# Stepwise editing of a minibinder against a NUDIX hydrolase

The target is a NUDIX hydrolase from Eubacteriales.

Target sequence: MLEKTFGQKEPSKKYTERVGAYGVGFDKNGKIPVAMTHLYNGKEGYFLLGGGIENDETHSRCIERECLEEAGLKVMPLNFVCKGDYFHFIEQTNTFFHGIGYFYYMEIDKVIANPTEPDHHLVWLTMDEVKEKLFLPHQIWAVEEIYKAFVKKALS

Starting binder sequence: SRKIKLEGQSKEDLVGMYQGFSKNVKYPKLARLYEKFVREGTPESKKAFLEVFEVKFSAFMRLLIH

Here is the predicted structure of the unmutated complex.
């Protein structure tokens, strides 16, 4: 299983965990769909489509649901590619946080609705824009791995 | 709508998390539940505090980490 840890876990600290599932897909120009929202300070934040797993749903169902909610985007999650862990301290809540992401290649069908999540906007980013705009290092890494596996192969 | 579960956190950690949270978000009902939890330290006061805090904390964390 391809996996990578970001940040540094402090052994004496108890971490708050959140498990999420995320999809990476590409349009015909190789652009990646992401969600843009506004952070607590009013600045734009860019995040992979996906989120925390609810109830007993599978990863695939989580990704399908989040893509509809955040972007109005119909997708088909296919391959599990990698798992990323991010240990970091969140000053605004004095929280040692452990984000756990399961990252899938997904096929993109089409936009079928408006997003139902407030303040969520579908944006299509180039790979360079992903590296510049996404906030979370394990998400950037996952896009790079999936791009390498599914886009670079197609060009060879 | 997704709650981060905090039941496993120590009182000391919950105090620190709330103190950080309360600098950014003001909710008088939650503040009163917090004060009772800190003062009494009973399982009942902890449960009452967490029922509200988990919801508000999770909503705020979403604005930070999505």
């Amino acid at each position: 299983m391809l996996e990578k840890t970001f940040g540094q876990k402090e052994p004496s600290k108890k971490y708050t965990e959140r498990v999420g599932a995320y999809g990476v897909g590409f349009d015909k120009n190789g652009k990646i769909p992401v969600a843009m929202t506004h952070l607590y300070n009013g600045k734009e934040g860019y995040f992979l489509l996906g989120g925390g797993i609810e109830n007993d749903e599978t990863h695939s169902r989580c990704i399908e649901r989040e893509c509809l909610e955040e972007a109005g985007l119909k997708v088909m999650p296919l391959n599990f590619v990698c798992k990323g862990d991010y240990f970091h301290f969140i000053e605004q809540t004095n929280t040692f946080f452990h984000g756990i992401g399961y990252f899938y290649y997904m096929e993109i069908d089409k936009v079928i609705a408006n997003p139902t999540e407030p303040d969520h906007h579908l944006v299509w980013l180039t790979m360079d824009e992903v590296k510049e705009k996404l906030f979370l290092p394990h998400q950037i890494w996952a896009v790079e791995e999936i791009y390498k596996a599914f886009v670079k192969k197609a060009l060879s | 709508s997704r709650k981060i579960k905090l039941e496993g956190q120590s009182k000391e950690d919950l105090v620190g998390m709330y103190q950080g949270f309360s600098k950014n978000v003001k909710y008088p009902k939650l503040a009163r539940l917090y004060e009772k939890f800190v003062r009494e330290g009973t399982p009942e006061s902890k449960k009452a505090f967490l029922e509200v805090f988990e919801v508000k904390f999770s909503a705020f964390m979403r604005l930070l980490i999505h």

All structures and binding effects described here are model predictions, and experiments might show something different.

## Variant 1: p.Gly8Asn

Binder Gly8, in the N-terminal loop, makes a backbone hydrogen bond to target Lys14. With asparagine here, the design ranks about level with the starting binder, which remains the parent. The bond survives, as suits a contact that needs no particular side chain.

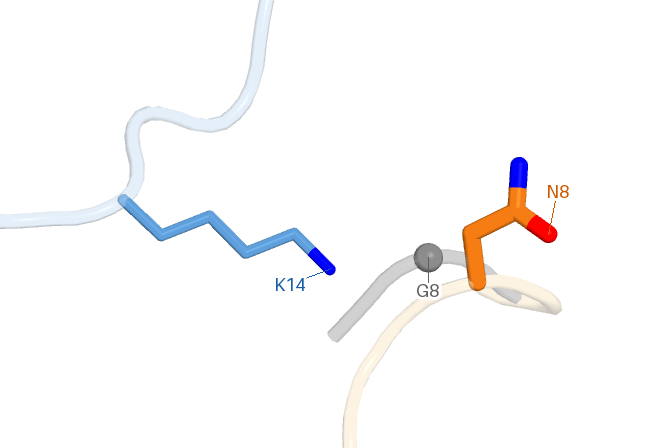
The p.Gly8Asn edit beside target Lys14, with the old side chain gray, the new one orange and target residues blue, as in all the close-ups. Only one of the repeated predictions is pictured each time, with dashes for its possible hydrogen bonds; the description keeps to bonds found in a majority of the models.

## Variant 2: p.Met17Phe

Met17, in binder helix 1, only grazes target Thr16, Thr93, Asn94 and Thr95. Phenylalanine is predicted to weaken binding and is not kept. The ring packs against Asn94 and Thr95, but binder Gly8 loses its bond to target Lys14 and binder Phe57 leaves Thr95. A rigid ring may crowd neighbors that flexible methionine accommodates.

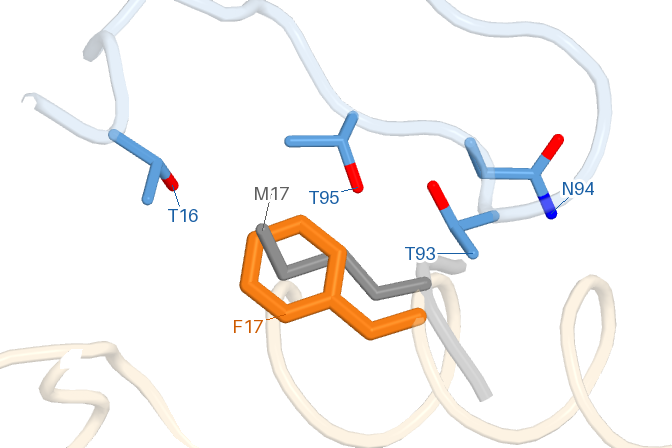
The p.Met17Phe edit with target Thr16, Thr93, Asn94 and Thr95.

## Variant 3: p.Asn24His

Asn24, in binder helix 1, hydrogen-bonds to the backbone of target Gln92. Histidine is computed to be favorable, and this variant becomes the parent. The hydrogen bond gives way to packing against target Tyr40 and Gln92. A flat, polar ring plausibly suits these loop residues because it covers more surface while remaining compatible with water.

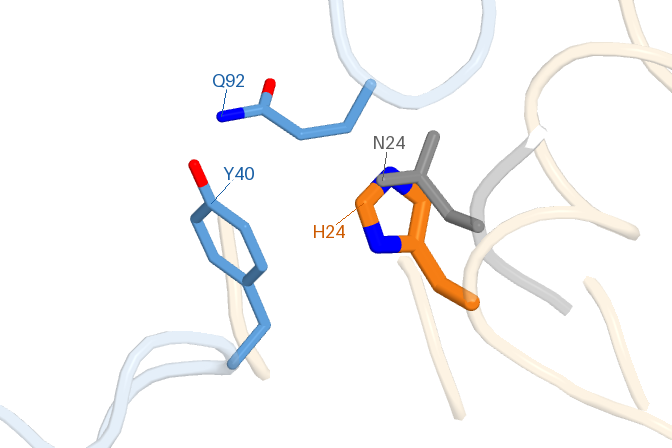
The p.Asn24His edit with target Tyr40 and Gln92.

## Variant 4: p.Met17Tyr

Binder Met17 still lies lightly against target Thr16 and the stretch from Thr93 to Thr95. The tyrosine variant ranks far worse and is dropped. Tyr17 makes no firmer contact, while binder Gln9 loses its hydrogen bond to target Thr16 and binder Ile4 leaves target Arg18. Both aromatic replacements disturb the binder's N-terminal loop, suggesting too little room for a ring.

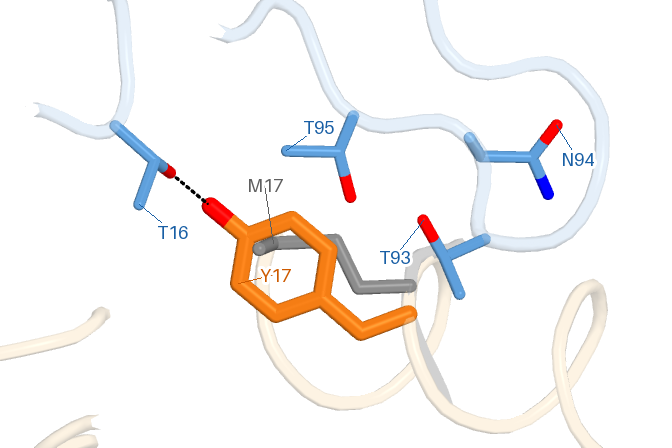
The p.Met17Tyr edit with target Thr16, Thr93, Asn94 and Thr95.

## Variant 5: p.Met61Arg

Met61, in binder helix 3, rests on target Ile90, Thr93, Thr95 and Phe97. Arginine leaves predicted binding essentially unchanged, so the parent stays. Arg61 packs against target Phe97 and Arg18, despite sharing the latter's positive charge. Its flexible hydrocarbon stem probably stands in for part of the methionine.

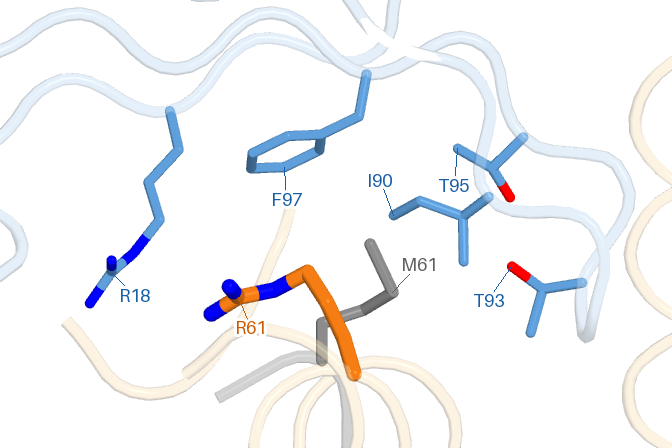
The p.Met61Arg edit with target Arg18, Ile90, Thr93, Thr95 and Phe97.

## Variant 6: p.Arg62His

Arg62, in binder helix 3, forms salt bridges with target Glu66, Glu70 and Glu117. Histidine is predicted to impair binding and is discarded. It merely brushes target Arg18, Glu117 and His120, and the salt bridges disappear. Being shorter and mostly uncharged, histidine seems a poor partner for this acidic cluster.

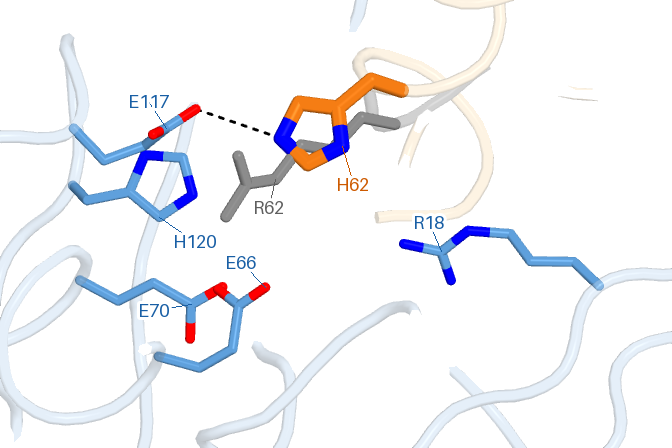
The p.Arg62His edit with target Arg18, Glu66, Glu70, Glu117 and His120.

## Variant 7: p.Gln9Arg

Gln9, in the binder's N-terminal loop, hydrogen-bonds to target Thr16. The arginine variant ranks about the same and is not adopted. Arg9 retains the bond and packs against target Lys14, while binder Arg62 loses its salt bridge to target Glu70. Gains and losses may cancel, and either long polar side chain appears adequate.

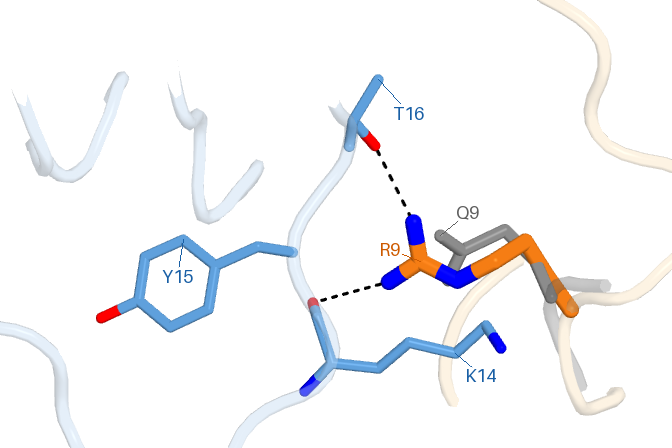
The p.Gln9Arg edit with target Lys14, Tyr15 and Thr16.

## Variant 8: p.Arg2Tyr

Near the binder's N-terminus, Arg2 makes salt bridges with target Glu54, Glu69 and Glu117, but also lies close to the positive target Arg65. Tyrosine is predicted to strengthen binding, giving a new parent that also carries His24.

Tyr2 packs against target Arg18, Gly52 and Ile53, and its backbone hydrogen-bonds to target Glu54. Glycine leaves the target's main chain exposed, offering a ring a surface to lie on. That fit, with relief from like-charge repulsion, may outweigh salt bridges that must compete with water.

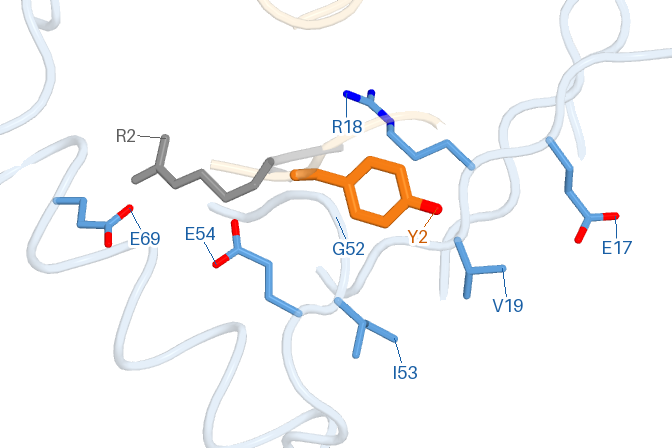
The p.Arg2Tyr edit with target Arg18, Gly52, Ile53, Glu54 and Glu69.

## Variant 9: p.Leu64Tyr

Leu64, late in binder helix 3, sits against target Tyr40 and Gln92. Tyrosine is computed to be roughly neutral, and the parent is retained. Tyr64 packs against target Ile90, Gln92 and Phe135 and hydrogen-bonds to Gln92 and, through its backbone, target His88. However, binder Tyr2 loses its packing on target Arg18, Gly52 and Ile53, which may offset the local gain.

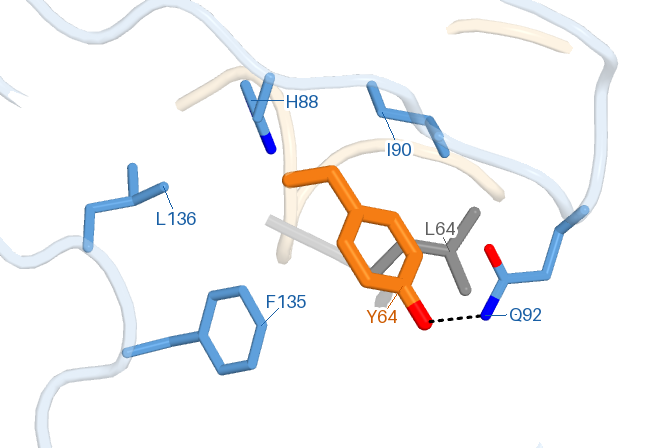
The p.Leu64Tyr edit, with the old binder laid onto the new pose, near target His88, Ile90, Gln92 and Phe135.

## Variant 10: p.Met61Tyr

In this parent, binder Met61 contacts target Ile90, Thr93 and Phe97. Tyrosine is computed to be strongly unfavorable and is rejected. The variant has no reliably predicted binding arrangement, so its contacts cannot explain the result. Since arginine is tolerated, the site may require a side chain that can bend.

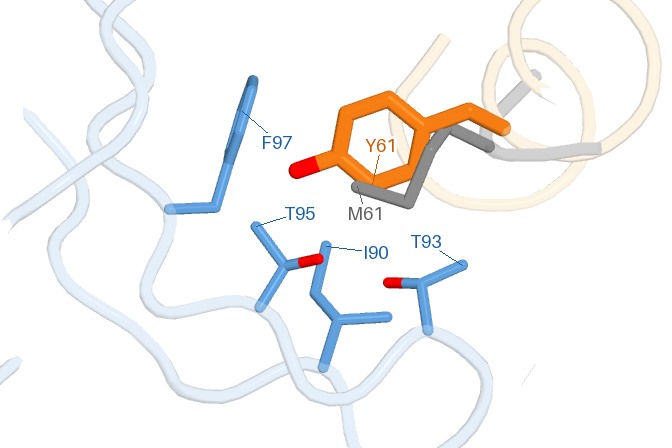
The p.Met61Tyr edit with target Ile90, Thr93, Thr95 and Phe97.

## Variant 11: p.Phe60Ala

Phe60, in binder helix 3, spans target Tyr40, Gln92 and Thr93. Alanine is predicted to weaken binding greatly, so phenylalanine stays. Ala60 reaches only Tyr40, and farther away binder Tyr2 slips off target Gly52 and Ile53. Removing the ring probably leaves a gap between the target loops and loosens the wider interface.

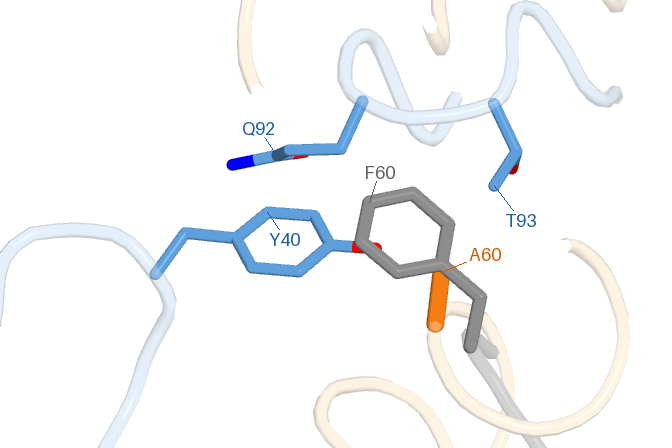
The p.Phe60Ala edit with target Tyr40, Gln92 and Thr93.

## Variant 12: p.His66Gln

The binder's C-terminal His66 packs against target Phe47 and hydrogen-bonds to target His120, while its backbone bonds to target Arg18. With glutamine the design ranks far worse, and the edit is set aside.

Gln66 keeps these contacts and adds a hydrogen bond to target Glu70, but binder Leu63 loses its backbone pairing with target Tyr40. The contacts do not readily explain so large a drop, although accommodating this side chain may pull the end of helix 3 out of place.

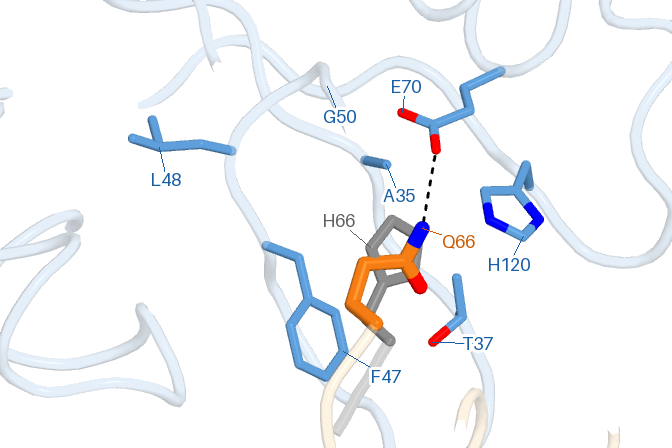
The p.His66Gln edit with target Phe47, Glu70 and His120.

## Variant 13: p.Phe60Ile

Here isoleucine replaces the binder ring that lies across target Tyr40, Gln92 and Thr93. The edit is predicted to impair binding severely and is not carried forward. Ile60 keeps Tyr40 and Gln92 but misses Thr93, and binder Tyr2 loses its hold on target Gly52, Ile53 and Glu54. Together with the alanine result, this suggests that hydrophobicity is insufficient without the ring's reach and flat shape.

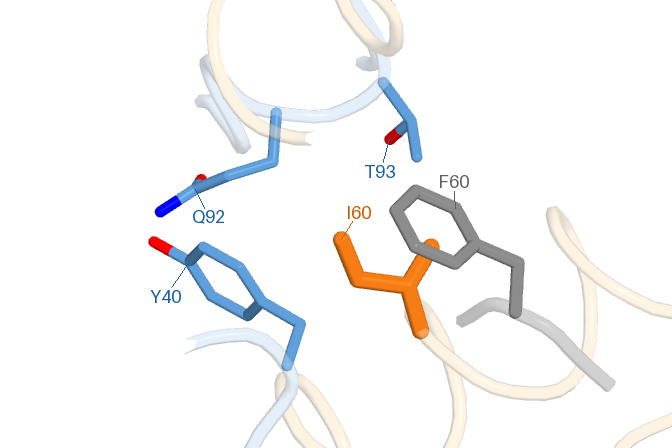
The p.Phe60Ile edit with target Tyr40, Gln92 and Thr93.

## Variant 14: p.Tyr2Trp

Binder Tyr2 lies on target Arg18, Gly52 and Ile53, with a backbone bond to target Glu54. Tryptophan is computed to be unfavorable, leaving the parent in place. Trp2 preserves these contacts except that with Ile53, while binder Leu63 and His66 lose hydrogen bonds to target Tyr40 and His120, respectively. The larger ring may fit less closely and shift the binder.

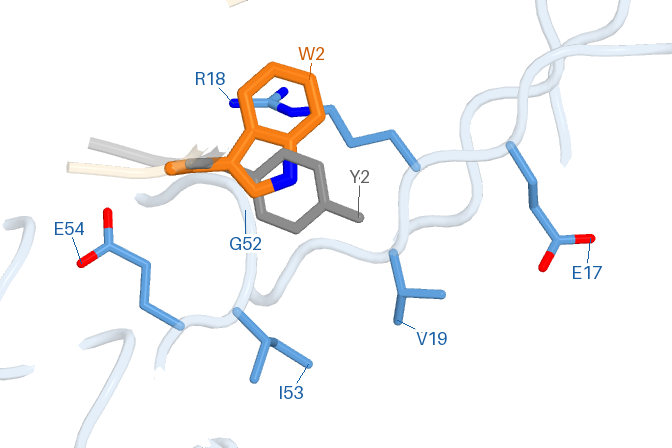
The p.Tyr2Trp edit with target Arg18, Gly52, Ile53 and Glu54.

## Variant 15: p.His66Gly

This edit removes the binder's terminal side chain, which touches target Phe47 and His120. The variant ranks far better and becomes the parent, retaining Tyr2 and His24.

Gly66 keeps only the backbone hydrogen bond to target Arg18, but neighboring binder Ile65 now packs against that arginine and bonds to it through its own backbone. A small, flexible terminus probably lets the main chain settle against Arg18. Histidine and glutamine may both hinder this, at a cost their own contacts do not repay.

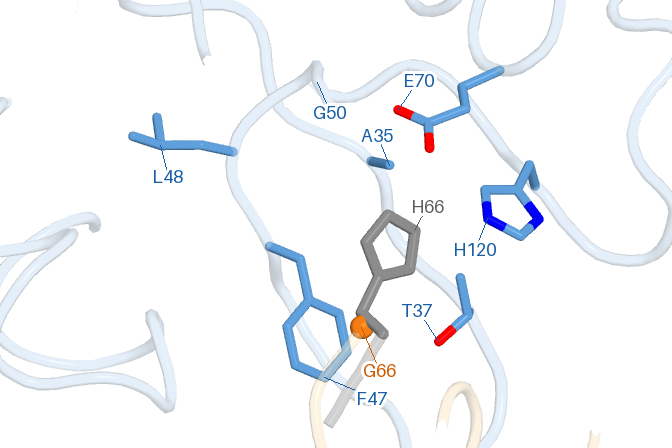
The p.His66Gly edit with target Phe47, Glu70 and His120.

## Variant 16: p.Phe21Leu

Phe21, in binder helix 1, forms a backbone-to-backbone hydrogen bond with target Gln92. Leucine makes little difference to predicted binding and is not adopted. Leu21 packs against target Thr93 instead, and binder Leu63 loses its backbone bond to target Tyr40. The ring appears dispensable, with new packing perhaps balancing the lost bonds.

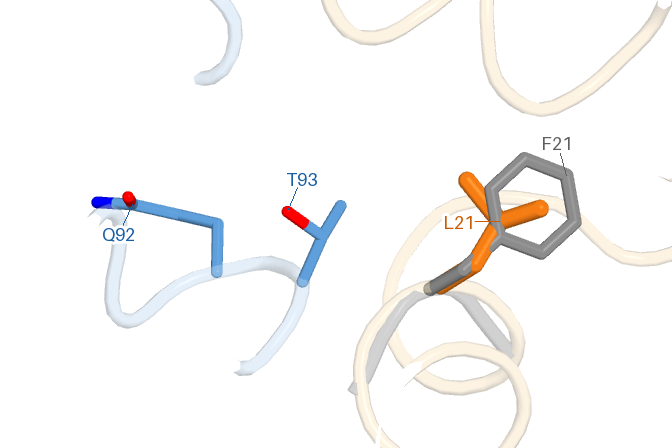
The p.Phe21Leu edit with target Gln92 and Thr93.

## Variant 17: p.Phe21Gln

Glutamine now replaces binder Phe21, whose backbone pairs with target Gln92. The design ranks level with the parent, which stays. The backbone bond persists, and binder Leu64 and Ile65 gain contact with target Ile90. Tolerance of aromatic, aliphatic and polar residues suggests that this side chain contributes little to the interface.

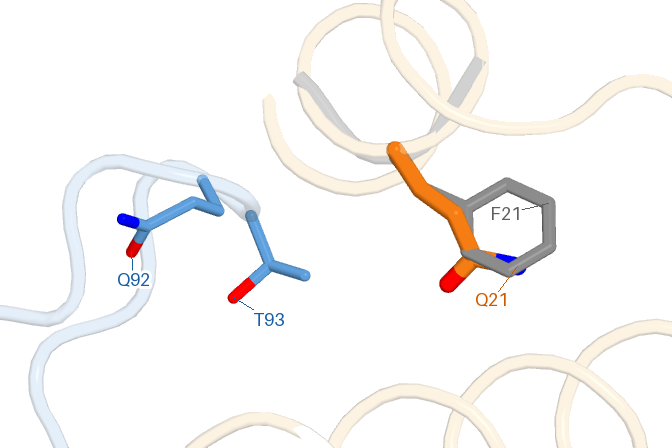
The p.Phe21Gln edit with target Gln92 and Thr93.

## Variant 18: p.Gly20Asp

Gly20, in binder helix 1, makes only glancing contact with target Gln92, Thr93 and Asn94. Aspartate is predicted to weaken binding sharply and is rejected. The binder adopts a different pose, in which Asp20 has no consistent target partner. Glycine probably lets the helix approach this stretch closely, leaving no room for a charged side chain.

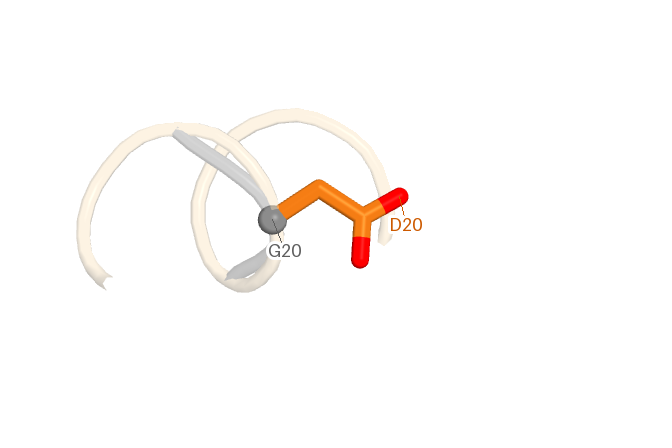
The p.Gly20Asp edit, with the old binder laid onto the new pose and no target residue near enough to be drawn.

## The resulting design and what the target favors

The best design is variant 15, p.Arg2Tyr + p.Asn24His + p.His66Gly. It ranks far better than the starting binder, and its interface is predicted with confidence.

Final binder sequence: SYKIKLEGQSKEDLVGMYQGFSKHVKYPKLARLYEKFVREGTPESKKAFLEVFEVKFSAFMRLLIG

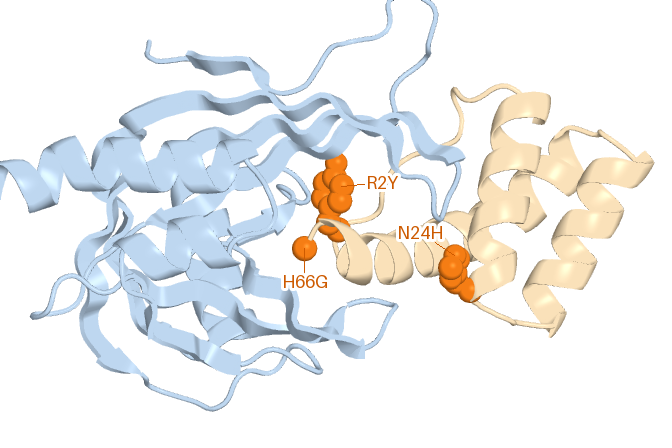
The whole final complex, with the target pale blue, the binder pale orange and the side chains that differ from the start as orange spheres.

The predictions favor a binder whose helix 3 carries the main packing. Binder Phe60 spans target Tyr40, Gln92 and Thr93, and flexible Met61 lies on target Ile90, Thr93 and Phe97, supported by binder Phe57, Leu63, Leu64 and Ile65. A long, positive side chain at binder position 62 suits target Glu117 and its acidic neighbors.

Around this core, the predictions favor tyrosine at binder position 2 over target Gly52 and Ile53, and histidine at 24 against target Tyr40 and Gln92. They prefer glycine at 20 for close approach and at 66, where the binder's backbone meets target Arg18. Binder positions 8, 9, 21 and 64 tolerate the replacements tried, without a computed gain.

The changes to avoid, by these predictions, are aromatic rings at binder positions 17 and 61, smaller side chains at 60, tryptophan at 2, aspartate at 20, histidine at 62 and glutamine at 66. On this target, an added contact appears useful only when the rest of the binder stays well seated.